# Side-chain swaps in a nanobody against a Capnocytophaga DUF1493 protein

Our target was a DUF1493 family protein from Capnocytophaga: MREELQQLIEKFVGKEAFSSQTALNKELHIEGDDAEDLLVAFSEAFEVDISDFPFDDYFYSESKVPYLWFIKFLGLGKEKKPFYIYQLETAIKIKRLL

Our starting binder was this nanobody: QVQLVETGGGLVQPGGSLRLSCTASGFIITFAHMNWVRQAPGKGLEWLSLIKIPGGETSYADSVKGRFTISRDNAKNTLYLQMNSLQPDDTAVYFCARSAGNSTAESVDALDHWGQGTQVTVSS

Predicted complex (target, then binder):
């Protein structure tokens, strides 16, 4: 993992241990505005096009973040795909996040 | 599907104001640089304004600087153009458009998705 990418992710999660196989949403619990802010910062730092990224497939909107426990308890939430850090590494190589 | 829909056009008297709206679907508006462009009757496309994704930095063509303000509402996934001190020369179809990739070029050639446009007519 690039040092610059690790430093970027650490701004959002602190010094929690993670690797390329760690899921930002499922394991590091990055959602809502934090997920948007991370991806915008990532796009700027690495010059990666994120405009076509299917955000709703991976992350909940900020309005739902306070209720995630309750939504999941009732079985009402739409299942989100895990978003792995290696997807960011791939995006740096091809200059596009898909 | 990426879709941009402009609203808010109409007839206005010289010196008047209008606010145009552009609602985006199929992408998050803050993940792209967004632009306004216009086409006056019988003329080519004129790039007007750009708002960038980081801090929302803005730029304007000299023809509208000081009179037009680009902005966006992230919660509504909507881009705006506030147009003040309108003159007959501002009569045109106004388009919102998304920049291709990370391009910050102030040019119609750097735009990959366009709305259908909204007519603004400035006349007595």
């Amino acid at each position: 993992m690039r040092e610059e990418l690790q430093q970027l992710i650490e701004k959002f999660v602190g010094k929690e241990a993670f690797s390329s196989q760690t899921a930002l949403n499922k394991e590091l619990h990055i959602e809502g505005d934090d997920a948007e802010d991370l991806l915008v910062a990532f796009s700027e730092a690495f010059e990666v096009d994120i405009s076509d990224f299917p955000f709703d497939d991976y992350f909940y909107s900020e309005s739902k973040v306070p209720y995630l426990w309750f939504i999941k308890f009732l079985g009402l939430g739409k299942e989100k795909k895990p978003f792995y850090i290696y997807q960011l590494e791939t995006a740096i190589k091809i200059k596009r996040l898909l | 599907q990426v879709q941009l829909v402009e609203t808010g056009g109409g007839l206005v008297q010289p010196g008047g104001s209008l606010r145009l709206s552009c609602t985006a679907s199929g992408f998050i508006i803050t993940f792209a640089h967004m632009n306004w462009v216009r086409q006056a009757p019988g003329k080519g496309l004129e790039w007007l304004s750009l708002i960038k994704i980081p801090g929302g930095e803005t730029s304007y063509a000299d023809s509208v600087k000081g009179r037009f303000t680009i902005s966006r509402d992230n919660a509504k996934n909507t881009l705006y153009l506030q147009m003040n001190s309108l003159q007959p020369d501002d009569t045109a179809v106004y388009f919102c458009a998304r920049s291709a990739g990370n391009s910050t070029a102030e040019s119609v050639d750097a735009l990959d998705h366009w709305g259908q446009g909204t007519q603004v007519t400035v006349s007595s």

Let's get our bearings, with residues numbered sequentially along each chain and not by an antibody scheme. The site was acidic, with target E36, D37 and E44 on a helix and E47, D49 and D52 in the adjoining loop. Among them lay the target's hydrophobic L39, V40, I50 and F55. Every structure and binding outcome here was computed, and none was measured.

## R to N at position 98

We began in CDR3, with R to N at position 98. R98 rested against target S51 and formed a salt bridge with D52. If tested, this mutant should come out far behind the starting design, which remained the current lead. No reliable binding arrangement emerged, plausibly because a short, neutral side chain could not replace the charge pair.

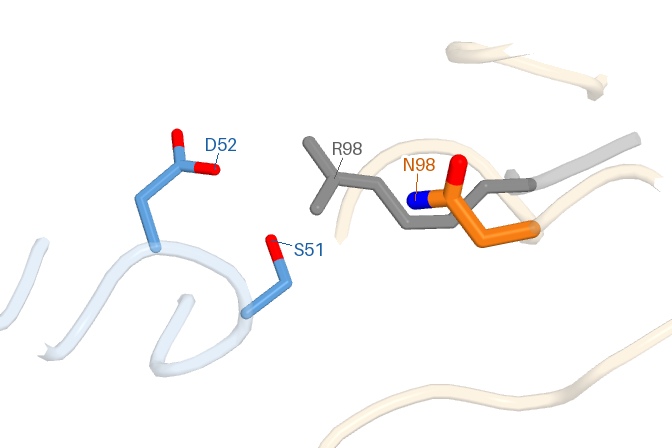
R to N at position 98, with the old side chain in gray, the new one in orange, and target S51 and D52 in blue. The close-ups each come from a single predicted structure, whose polar contacts are dashed; only those that persist from model to model count as bonds in the text.

## A to L at position 32 and P to N at position 54

This mutant combined A to L at position 32, in CDR1, with P to N at position 54, in CDR2. A32 only grazed target S51, while the binder's P54 lay against target E44. The pair was predicted to be strongly unfavorable for binding. The nanobody could not be placed with confidence, and we could not assign the loss to either swap alone.

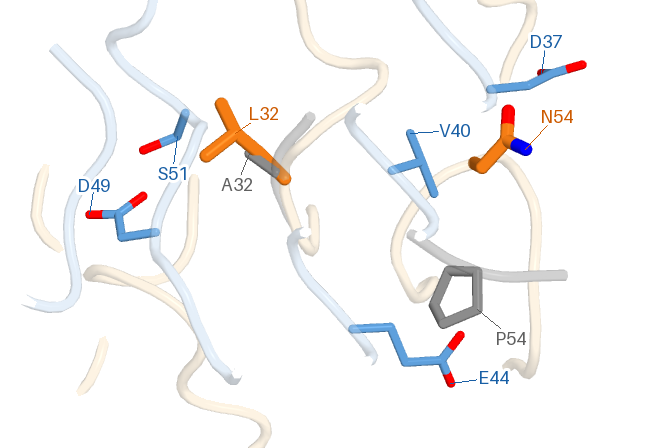
A to L at position 32 and P to N at position 54, overlaid on the earlier pose, with target D37, V40, E44, D49 and S51.

## T to Y at position 30

Next came T to Y at position 30, where the CDR1 residue just brushed target E36 and V40. With this swap present, the binder's hold was expected to tighten, and the mutant became the current lead. Y30 settled against both residues and hydrogen-bonded to target D37, while the binder's P54 gained contact with target V40. The longer side chain probably spanned a gap to the helix.

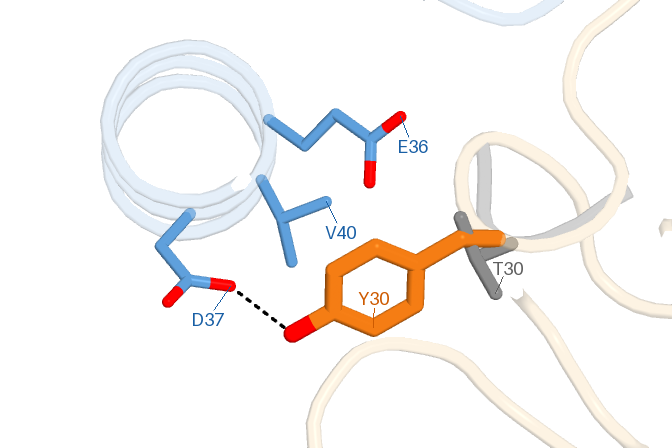
T to Y at position 30, with target E36, D37 and V40.

## Y to F at position 30

Y to F at position 30 kept the ring that lay on target E36 and V40 and removed the hydroxyl that bonded to D37. In a test, this mutant should fall far behind the current lead. Its placement on the target was uncertain. A ring alone was apparently a poor partner for these acidic residues, having no hydrogen bond to offer.

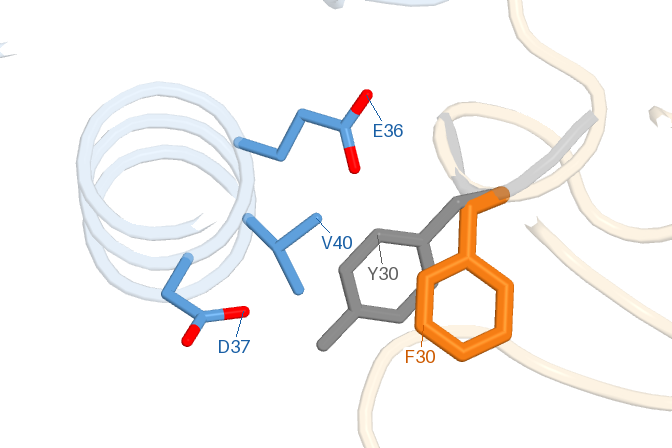
Y to F at position 30, with target E36, D37 and V40.

## I to T at position 28

Nearby in CDR1, I to T at position 28 changed a residue that leaned on target F55. The swap was computed to be unfavorable for binding. T28 scarcely reached F55, and the binder's Y30 lost its hydrogen bond to target D37. The larger, nonpolar side chain likely covered the aromatic ring better and may have steadied the loop.

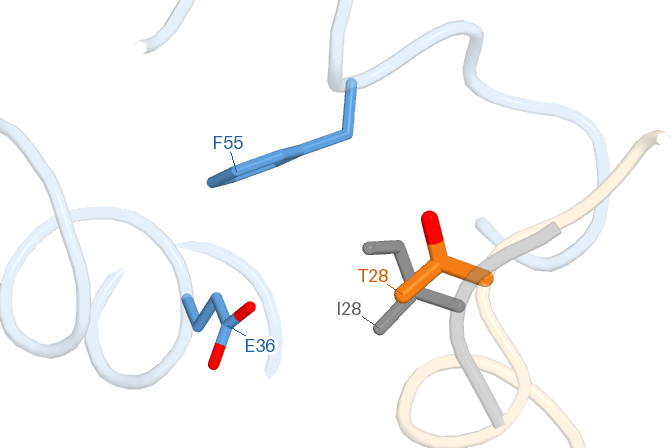
I to T at position 28, with target E36 and F55.

## R to F at position 98

In the current lead, R98 hydrogen-bonded to the backbone of target S51 and paired with D52. Given R to F at position 98, the binder's hold was predicted to loosen sharply. There was no trustworthy model of the complex, which suggested that bulk could not substitute for charge and hydrogen bonding.

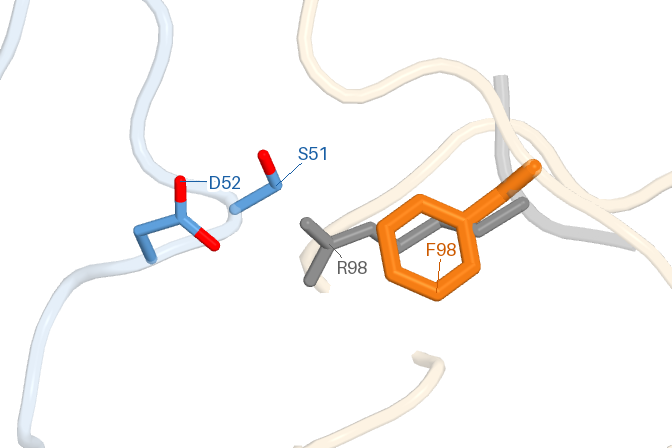
R to F at position 98, overlaid on the earlier pose, with target S51 and D52.

## R to S at position 98

R to S at position 98 put a small hydroxyl side chain in place of the one that engaged target S51 and D52. Were it tested, it should trail the current lead by a wide margin. The binding mode was unresolved. Although polar, S98 presumably lacked both the reach and the charge to pair with D52.

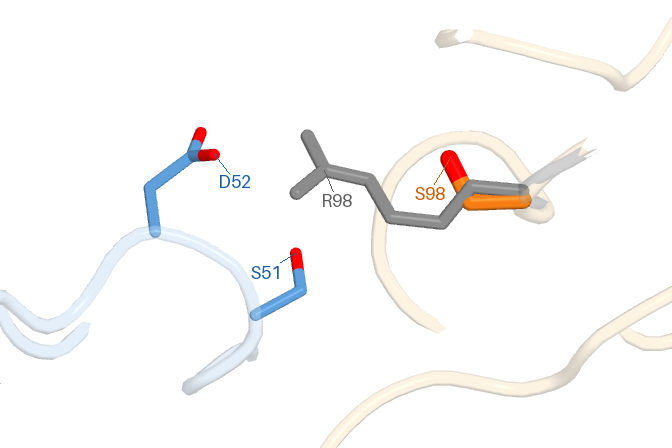
R to S at position 98, overlaid on the earlier pose, with target S51 and D52.

## I to Q at position 53 and N to I at position 102

Here I to Q at position 53, in CDR2, came with N to I at position 102, in CDR3. I53 skimmed target V40 and S43, while N102 hydrogen-bonded to the backbone of target E47 and V48 and rested on D49. Together the swaps were predicted to be favorable for binding, and both entered the current lead.

Q53 now hydrogen-bonded to target S43, and I102 lay against E47 and D49. One position had gained a polar bond and the other had traded such bonds for packing, so this mutant alone could not divide the credit.

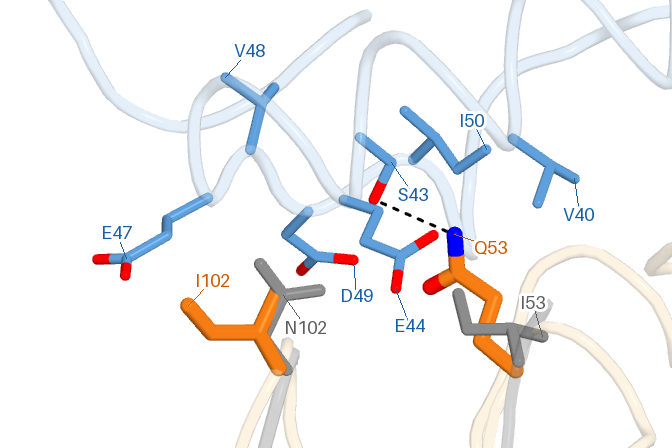
I to Q at position 53 and N to I at position 102, with target V40, S43, E44, E47, V48, D49 and I50.

## R to Y at position 98

R to Y at position 98 offered a ring and a hydroxyl where R98 contacted target S51 and formed its salt bridge with D52. With Y98 in place, the modelled hold weakened greatly. No dependable pose was found. Even a long hydrogen-bond donor did not serve, pointing to positive charge as the likely requirement.

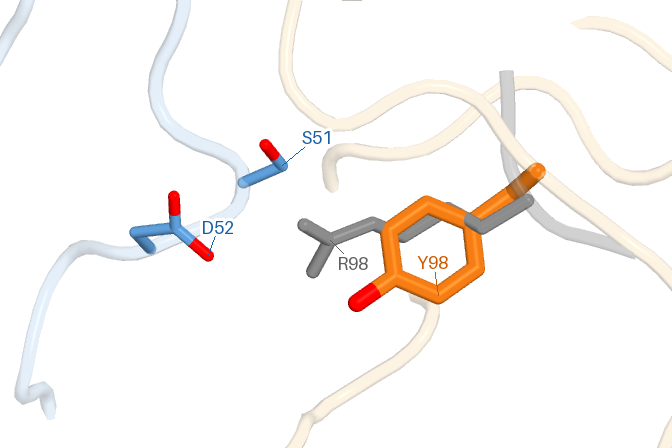
R to Y at position 98, overlaid on the earlier pose, with target S51 and D52.

## Y to R at position 30

Back in CDR1, Y to R at position 30 replaced the residue that covered target E36 and V40 and hydrogen-bonded to D37. If tested, this mutant should come out ahead, and it took over as the current lead. R30 lay along all three residues and formed salt bridges with E36 and D37. Its long carbon stem probably preserved the packing while its charged tip complemented the neighboring acids.

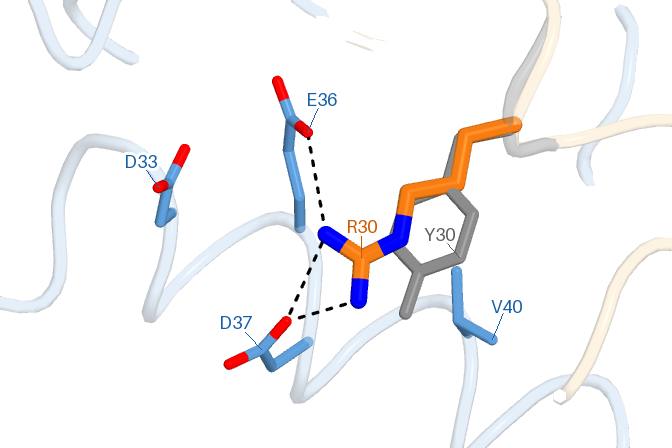
Y to R at position 30, with target D33, E36, D37 and V40.

## I to N at position 102

I to N at position 102 restored the starting residue where I102 rested on target E47 and D49, leaving Q53 in place. This swap was predicted to be unfavorable for binding. N102 bonded to the backbone of target V48 and still contacted D49, but no longer packed against E47.

That isolated a contribution from I102. Acidic side chains have nonpolar carbons too, and covering them may have been worth more than a backbone hydrogen bond.

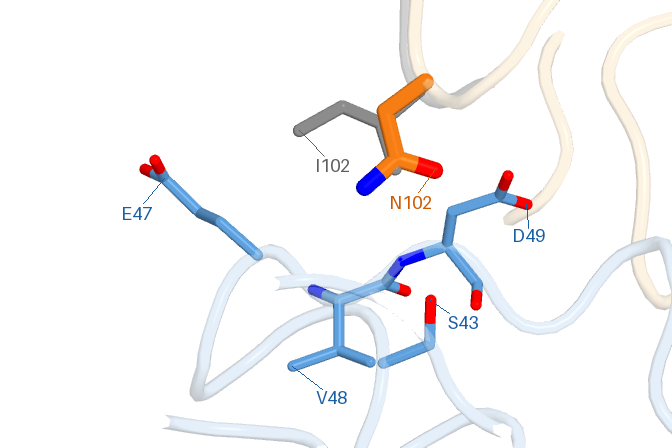
I to N at position 102, with target S43, E47, V48 and D49.

## F to Y at position 31

F to Y at position 31 added a hydroxyl to the CDR1 ring that sat among target E36, L39, V40, I50 and F55. With that addition, the binder's grip was expected to slacken severely. The mutant had no well-defined place on the target. This largely hydrophobic pocket probably had little room for a hydroxyl, or no partner to make up for the water it would shed.

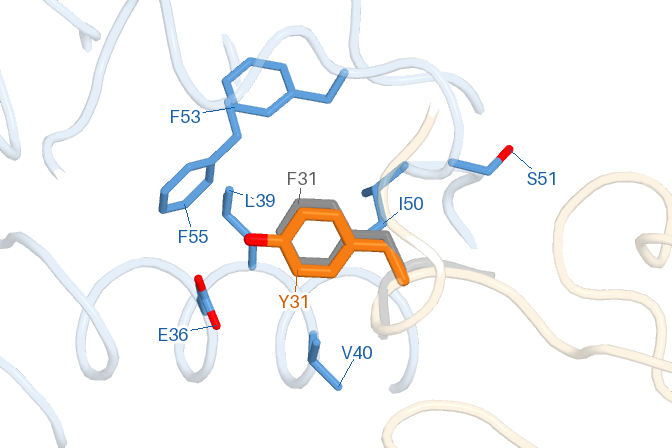
F to Y at position 31, with target E36, L39, V40, I50, S51, F53 and F55.

## Q to L at position 53

In CDR2, Q to L at position 53 exchanged the amide that bonded to target S43 for a hydrocarbon. Put to a test, this mutant should finish behind the current lead. L53 leaned on target V40 and made no bond to S43. At this spot, the polar interaction seemed more useful than added hydrophobic contact.

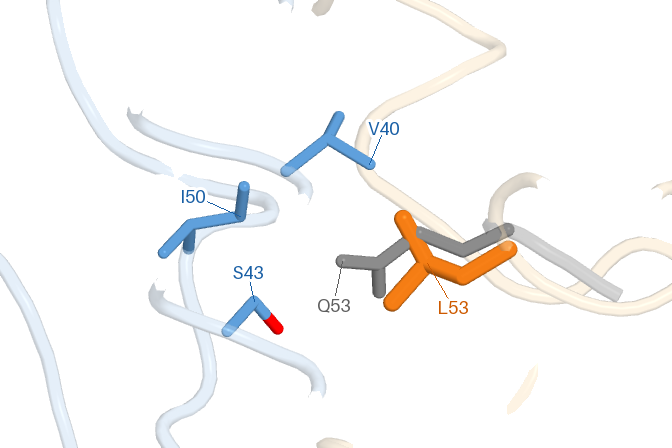
Q to L at position 53, with target V40, S43 and I50.

## R to H at position 30

R to H at position 30 altered the side chain that paired with target E36 and D37 and touched V40. The computed effect on binding was unfavorable. H30 contacted E36 and V40 and hydrogen-bonded to E36, but the salt bridges were gone. Being shorter and usually neutral, it likely did only part of the job of R30.

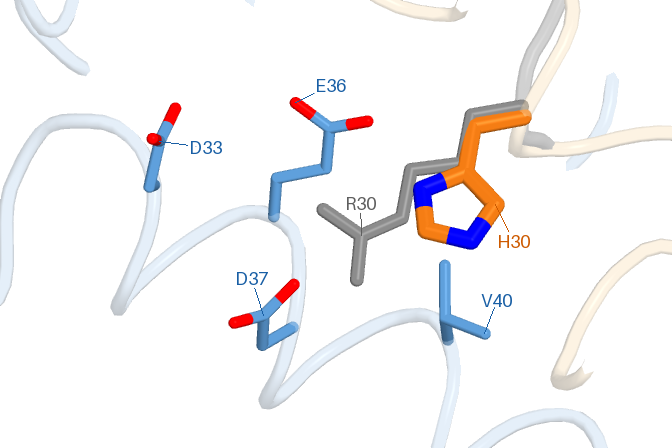
R to H at position 30, with target D33, E36, D37 and V40.

## A to Y at position 32

A to Y at position 32 placed a large ring where A32 had only glancing contact with target S51. Provided this swap was present, the hold was predicted to loosen drastically. The complex was too uncertain to read contacts from. Crowding was a reasonable guess, and would also fit the earlier double mutant containing L32.

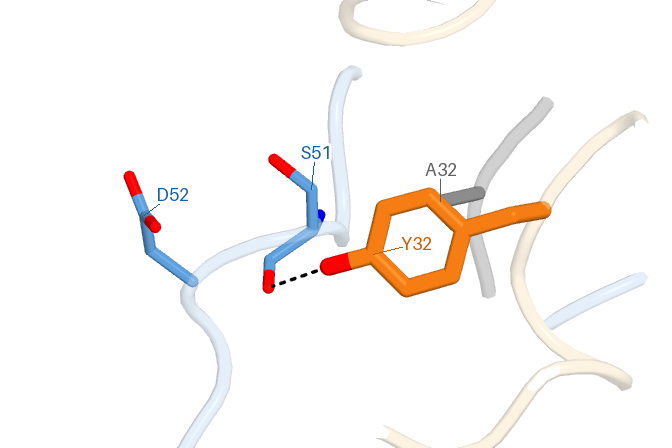
A to Y at position 32, with target S51 and D52.

## R to N at position 30

With R to N at position 30, an amide replaced the group that formed salt bridges with target E36 and D37 beside V40. The swap was modelled as highly unfavorable for binding. N30 kept only a faint contact with V40. Across the variants here, the helix appeared to reward a side chain that could both reach the acids and donate hydrogen bonds to them, ideally with a positive charge.

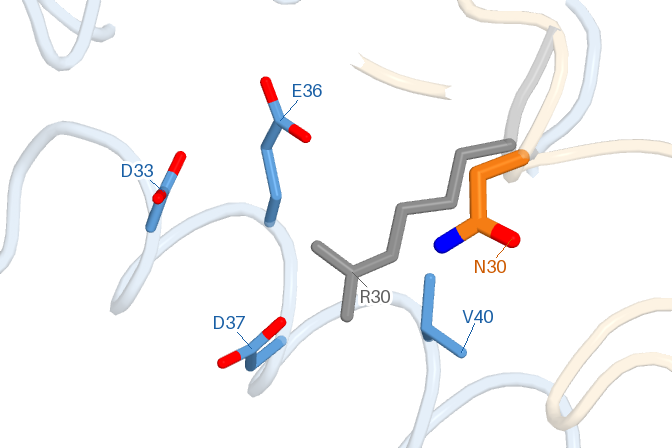
R to N at position 30, with target D33, E36, D37 and V40.

## P to G at position 54

P to G at position 54 removed the rigid CDR2 ring that rested on target E44. With G54 present, the binder's hold was predicted to tighten, and this mutant became the current lead. G54 merely brushed target V40, so the contacts did not explain the gain. A more flexible backbone may have let the loop settle more comfortably.

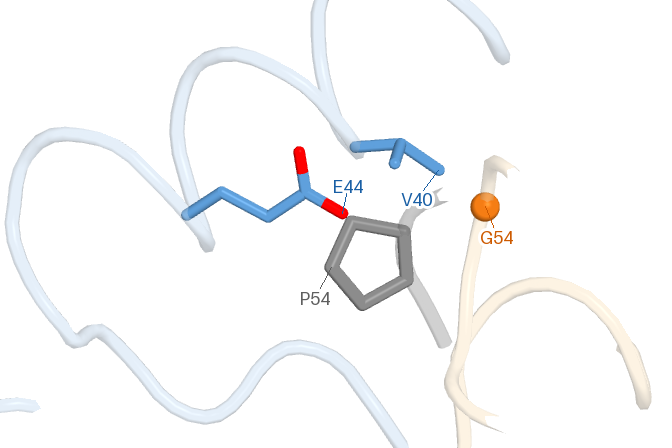
P to G at binder position 54, with target V40 and E44.

## F to E at position 27

F to E at position 27 introduced an acid into CDR1, where F27 hardly met target S51. If tested, this mutant should land far behind the current lead. E27 contacted target D56 and hydrogen-bonded to its backbone, but brought the two negative charges close together.

Elsewhere, the binder's R30 gained contact with target F55 and lost its salt bridge to D37. Binder F31 picked up target F53, and binder I28 came away from F55. Repulsion, or the loss of a ring that supported the loop, may have shifted CDR1.

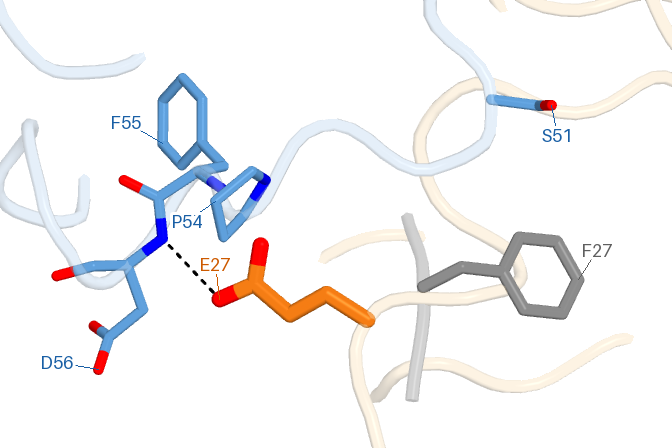
F to E at position 27, with target S51, P54, F55 and D56.

## What this target wanted from a binder

The best design overall carried R30, Q53, G54 and I102, and was predicted to bind far better than the start.

Its sequence was: QVQLVETGGGLVQPGGSLRLSCTASGFIIRFAHMNWVRQAPGKGLEWLSLIKQGGGETSYADSVKGRFTISRDNAKNTLYLQMNSLQPDDTAVYFCARSAGISTAESVDALDHWGQGTQVTVSS

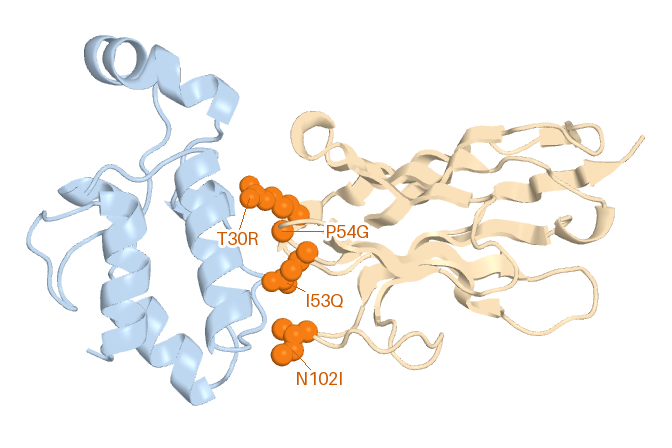
The whole final complex, with the target in pale blue, the binder in pale orange, and side chains that differ from the start as orange spheres.

The predictions favored hydrophobic contact flanked by long, positive side chains. Binder F31 occupied the pocket around target L39, V40, I50 and F55, with binder I28 also covering F55. On one side, binder R30 paired with target E36 and D37. On the other, binder R98 paired with target D52 and bonded to the backbone of S51. Around these, the predictions preferred an amide at binder position 53 for target S43, a branched hydrocarbon at 102 against target E47 and D49, and G over P at 54.

They argued against neutral replacements for binder R98, a short or purely nonpolar residue at 30, and a hydroxyl on the ring at 31. They also disfavored a small polar residue at 28, a bulky ring at 32, and an acid at 27, next to the target's own negative charge.